User: What surface of the target does this minibinder cover?

Target, a YlxR domain-containing protein from Mycobacteriales: MIQRKPSAMAHGRPDIPCGPVRTCVGCRKRELAVELLRVVAESTGNGNYAVIVDTARGLPGRGAWLHPVPQCVQQAIRRRAFTRALRITGSPDISAVVEHIGGLDVPGPPSNRTGSKEHEHTVKSR

Starting binder: NKEILYILNQMKEQMDEFLNYYYGFIYDYYKGGGKYSEKEIKEYKKEFEEEKKDLKKYFKYYFKYLLYLLQ

This is the structural model for those sequences.
């Protein structure tokens, strides 16, 4: 099916982006939000923070957005972008973001981390 | 009316994103004791102006669309 792109000149209707637009905190380029990873700050106590991944985009609070690639994570670290965008202080723990992005195309290694299915049964009986 | 609220929210969120990011730099520079080289400040100013220009482009489209919806 060939989609007709609406013309703003035909009816005076302006074109707008096909959804929310956000800026990658790494490379600073604007992108449709569906193409970006949302992250939020989580307090870990004692005035410390972690940056966690909001995969479902439903976590409350201020978010930051980035391309899910290591290059943009590295640039965000260099620019101190996570603390600036999330309005937090210090040196937040970004390991969850790094692990998430590294896992996007990681072959599913077995098993040592996931061998707790049988414990799920016993936990439920408590 | 839902389209109007959607566009207003997009404009607000993009403005908040822009101001919050550059407010964070200003706060760190003046209040947070951050030290920035002249090169870093020059790069920051260039990035700020480029992002402001791009934000203005999006706002022109959003504003034209709002006027279309109100007419």

Model: Its two helices cover a proline-containing loop and neighbouring strands and helices rich in arginine. All structures and binding effects here are computed, not measured. I mark the target's residues as such; the others are the binder's. Each variant is made from, and compared with, the incumbent, the best design so far.

User: Does F25E improve binding?

Model: No, it is a large predicted regression. F25 only grazes target R84, and the variant cannot be placed reliably, so the contacts leave the loss unexplained.

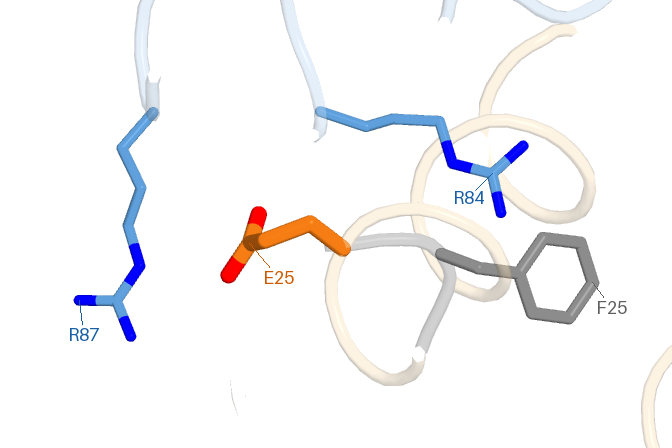
F25E overlaid on the earlier pose near target R84 and R87, with the old side chain gray, the new orange and target residues blue. Each close-up shows one of several predicted models, with close polar atoms joined by dashes; the description keeps to bonds found in a majority of the models.

User: Does E13Y+Y62K make the binder stick better?

Model: No, predicted binding is far worse. In the incumbent, E13 forms a salt bridge with target R22 and Y62 rests on target P17. The variant has no dependable pose, and either mutation could be responsible.

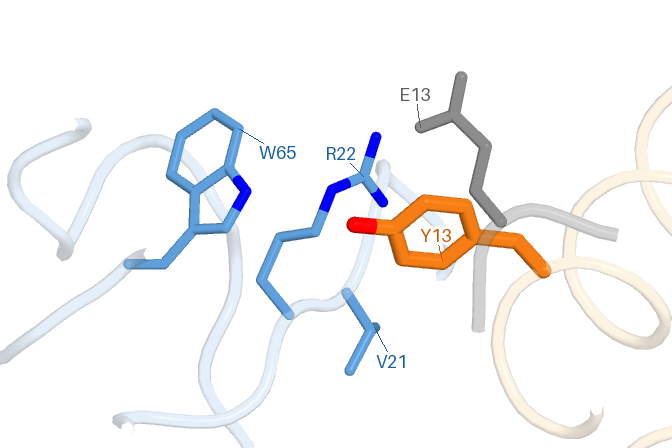
E13Y beside target V21, R22 and W65.

User: Where does E47D stand against the incumbent?

Model: Ahead in the predictions, so it becomes the incumbent. The shorter acid on helix 2 keeps the salt bridge to target R79. Elsewhere, D28 gains one with target R84 while N20 and Y21 lose some contacts, so the benefit may be indirect.

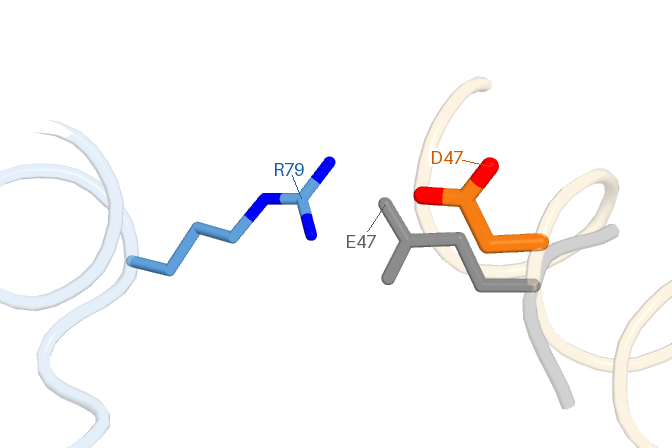
E47D beside target R79.

User: Is Q14E+E51Q an upgrade or a downgrade?

Model: A predicted downgrade. Position 14 trades its hydrogen bond to target R30 for a salt bridge, but position 51 trades its salt bridge to target R28 for packing and a backbone hydrogen bond. The pose also shifts, obscuring the cause.

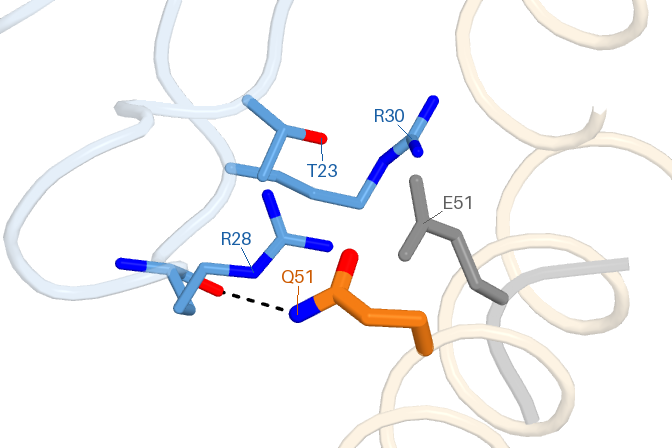
E51Q beside target T23, R28 and R30.

User: Is Q10E an improvement?

Model: Yes, a predicted improvement, and it is carried forward. This helix 1 position still lies against target P20 and hydrogen-bonds to the backbone of target V21. The similarly sized glutamate adds a salt bridge to target R22, the likely gain.

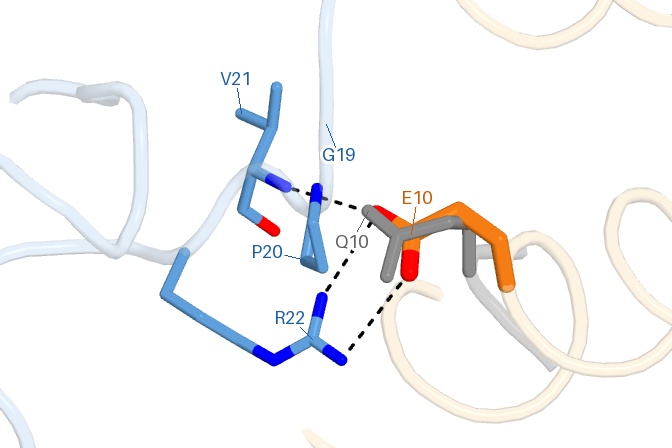
Q10E beside target G19, P20, V21 and R22.

User: Does D28Q+L55W tighten binding?

Model: No, modelled binding is worse. Q28 hydrogen-bonds to target T83 but gives up the salt bridge to target R84, while W55, like leucine, hardly reaches target R30. E43 and Y58 also lose contacts.

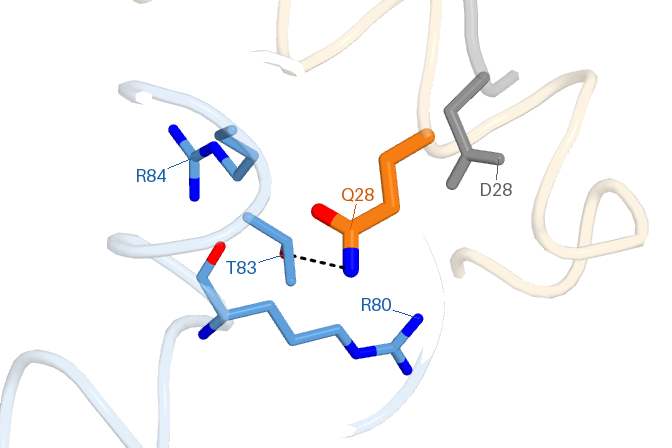
D28Q near target R80, T83 and R84, with the old binder overlaid on the new pose.

User: Where does E10K place?

Model: Far behind in predicted binding, with no reliable pose. Lysine replaces the acid paired with target R22, so charge repulsion is a plausible cause.

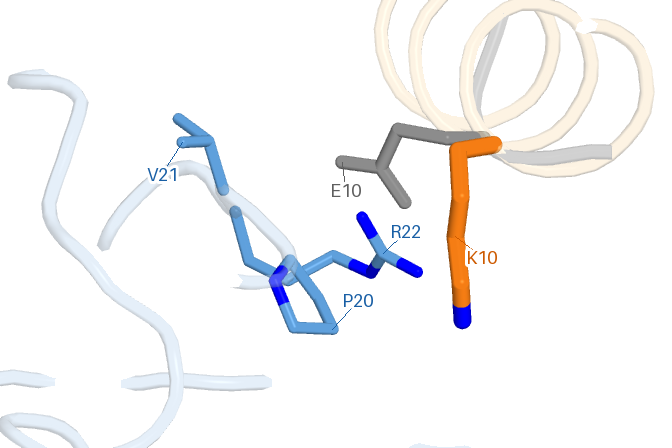
E10K overlaid on the earlier pose near target P20, V21 and R22.

User: Is E43W a step up or down?

Model: Neither; the prediction is a sideways move, and E43 stays. Tryptophan lies against target R79 where glutamate makes a salt bridge, perhaps an even trade.

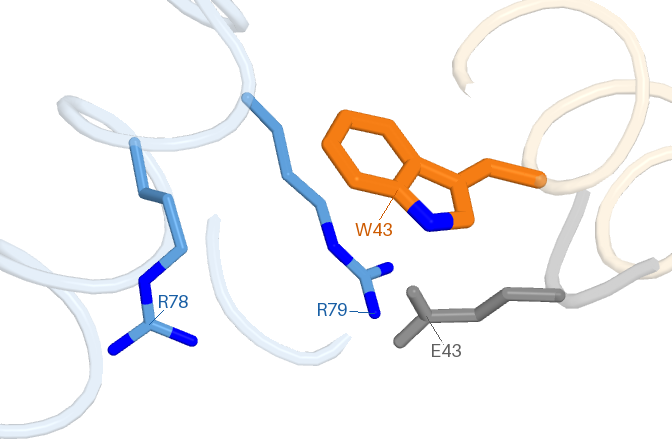
E43W beside target R78 and R79.

User: Does L55V improve binding?

Model: No, computed binding is neither better nor worse, so L55 stays. Both side chains merely brush target R30, suggesting little is at stake in that contact.

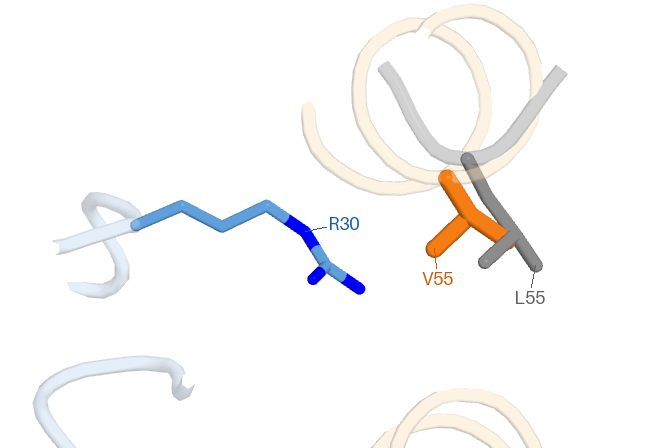
L55V beside target R30.

User: Does N20D+D54E help the binder stick?

Model: Yes, predicted binding improves, and both mutations join the incumbent. N20 hydrogen-bonds to target R87, whereas D20 forms salt bridges with target R62 and R87. Position 54 still only skims target R30. The new charge pairing is a plausible explanation, though neither mutation is tested alone.

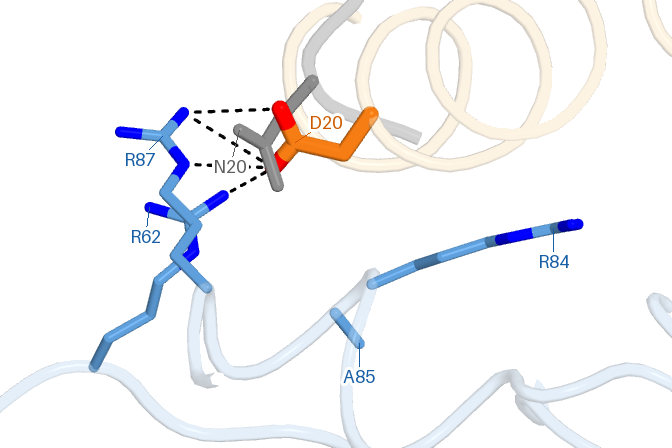
N20D beside target R62, R84, A85 and R87.

User: Where does E13S+E17D stand?

Model: Behind the incumbent, as modelled. S13 largely loses touch with target R22. D17 pairs with target R28 but gives up E17's packing against target R22 and T23 and its hydrogen bonds to that threonine. The shorter side chains may lack the reach.

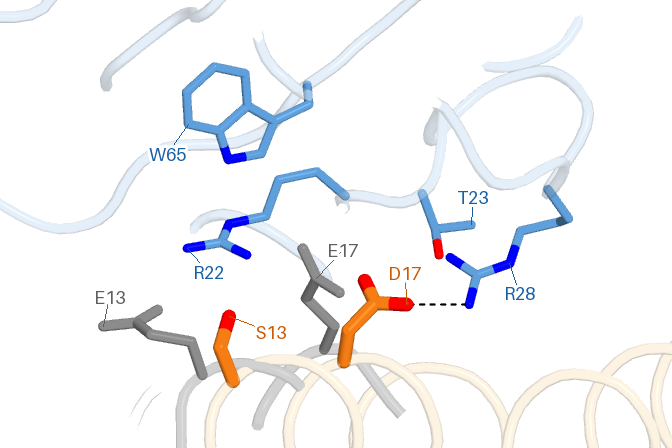
E17D and E13S beside target R22, T23, R28 and W65.

User: Is I7Y+Y44Q an upgrade or a downgrade?

Model: A computed downgrade. Y7 makes fuller contact with target I16, but Q44 loses the tyrosine's hydrogen bond to target R84 and finds no stable partner, which may outweigh the added packing.

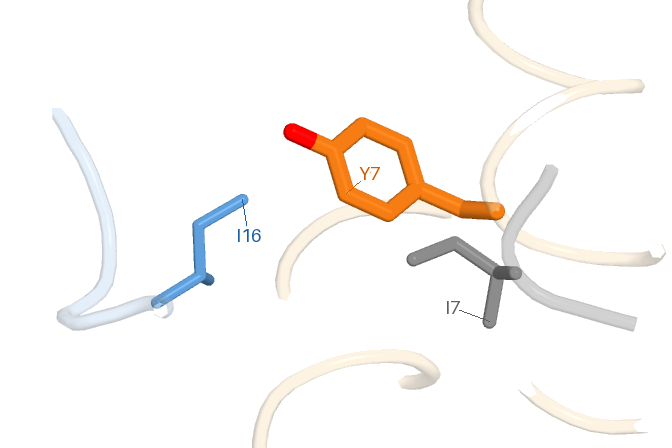
I7Y beside target I16.

User: Does E13M+Y61S represent an improvement?

Model: Yes, a predicted improvement, and both mutations are kept. M13 lies along target R22 as E13 does, and position 61 stays marginal to target D15 and I16. Methionine may suit arginine's aliphatic stem, but these unchanged contacts do not explain the gain.

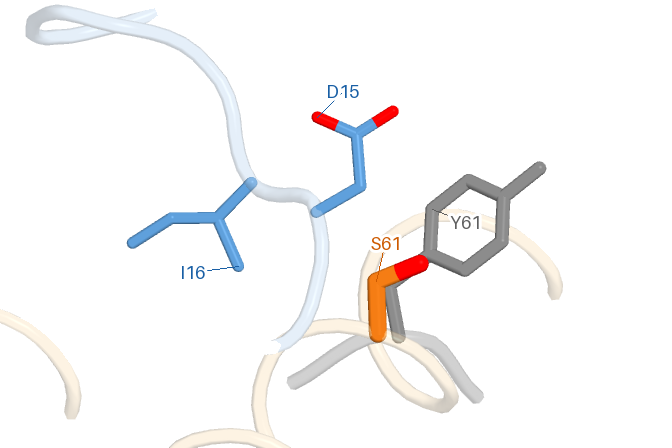
Y61S beside target D15 and I16.

User: Does Y36K+Y62W make it hold better?

Model: No, expected binding is much worse. In the binder's loop, Y36 hydrogen-bonds to target R80 and R84; lysine puts a positive charge beside them, probably causing repulsion. W62 retains contact with target I16 and P17, but neighbouring Y58 loses that proline, so the larger ring may also contribute.

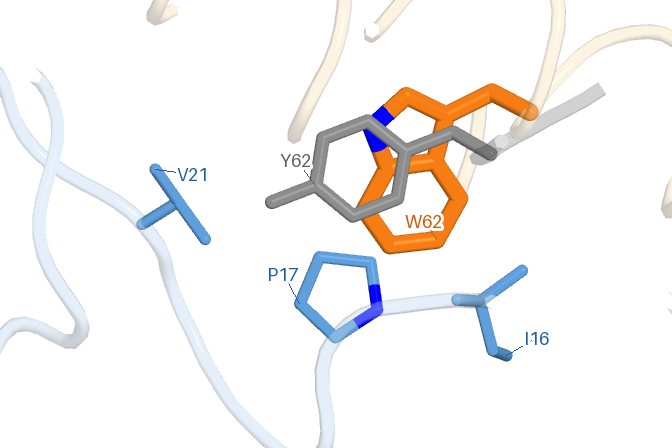
Y62W beside target I16, P17 and V21.

User: How does E17V+E51M compare with the incumbent?

Model: It is predicted to fall far behind. V17 touches target T23 without the hydrogen bonds, and M51 touches target R28 without the salt bridge. Packing alone seems a poor substitute, even with D47 now pairing with target R28.

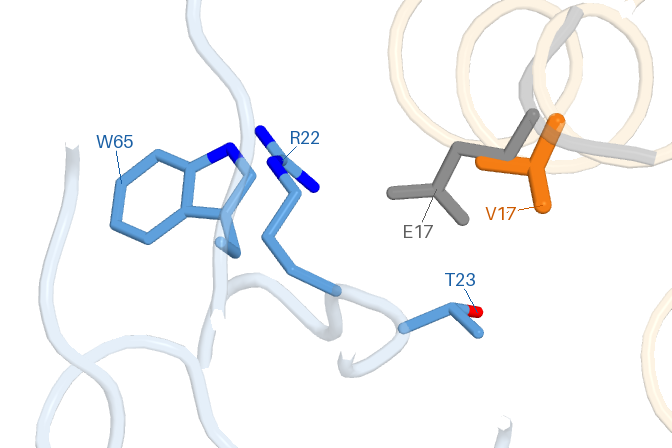
E17V beside target R22, T23 and W65.

User: Is E51W an upgrade or a downgrade?

Model: A predicted downgrade. Tryptophan lies against target T23 and R28 but cannot form glutamate's salt bridge to that arginine. This single mutation suggests that charge matters more here than bulk.

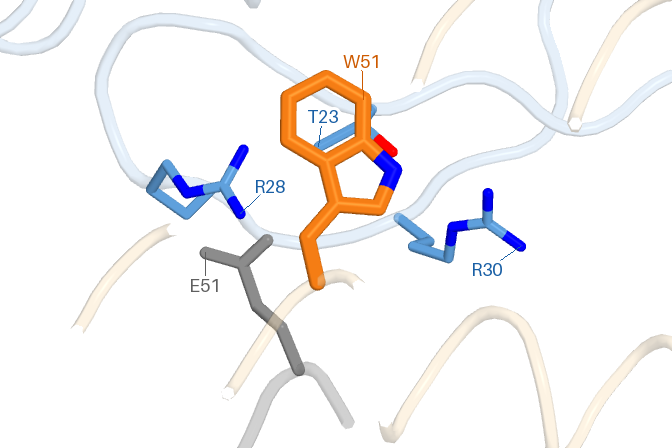
E51W beside target T23, R28 and R30.

User: Is Q14R+E51D an improvement?

Model: No, a large computed regression. D51 keeps the salt bridge to target R28, while R14 replaces a hydrogen bond to target R30 with a nearby like charge. Y58 also loses its packing. Repulsion is plausible, though the shorter acid may share the blame.

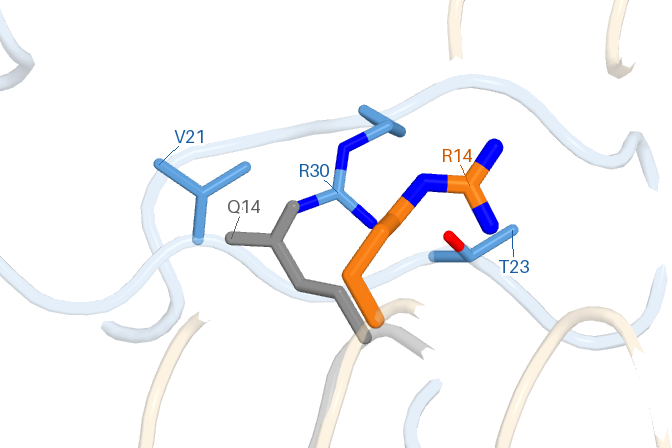
Q14R beside target V21, T23 and R30.

User: Does E51A+E54Q make the binder stick better?

Model: No, predicted binding is far worse. Alanine loses both the packing and the salt bridge with target R28. Q54 remains at the fringe of target R30, though removing a second acid near these arginines may add to the cost.

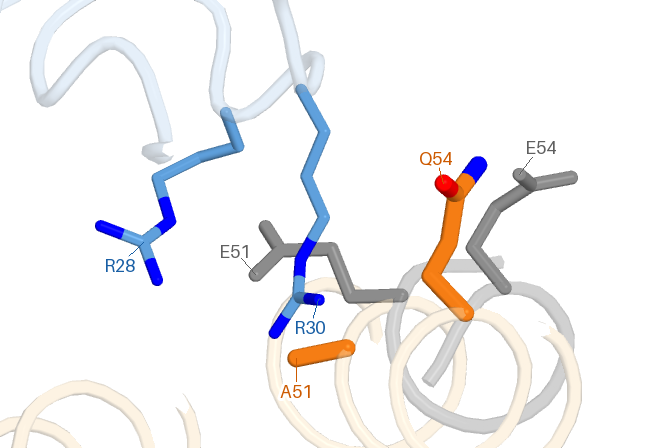
E51A and E54Q beside target R28 and R30.

User: Which design is best overall?

Model: The one carrying Q10E+E13M+N20D+E47D+D54E+Y61S. It is predicted to bind far better than the start, with a confidently modelled interface.

Its sequence: NKEILYILNEMKMQMDEFLDYYYGFIYDYYKGGGKYSEKEIKEYKKDFEEEKKELKKYFKSYFKYLLYLLQ

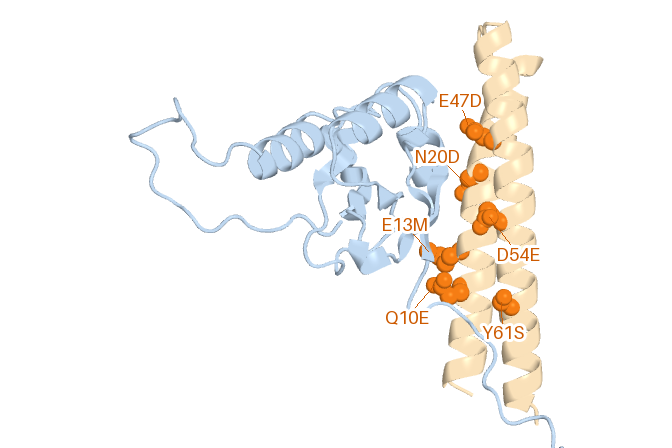
The final complex, with the target pale blue, the binder pale orange and side chains that differ from the start as orange spheres.

User: What does this target want from a binder?

Model: The predictions favor acids facing its arginines: E10 at target R22, D20 at target R62 and R87, D28 at target R84, D47 at target R79 and E51 at target R28. Length seems to matter too, with aspartate preferred at 47 and glutamate at 17 reaching target T23. Neutral hydrogen-bonding groups fill in, with Q14 at target R30 and Y36 and Y44 at target R84. M13 lies along target R22, while aromatic Y58, Y62, Y65 and Y68 cover the target loop from R13 to P17.

They disfavor positive charge at 10 and probably at 14 and 36, losing the acid at 51, and glutamate in place of F25. Shortening E17 also looks costly, though that evidence comes only from paired mutations.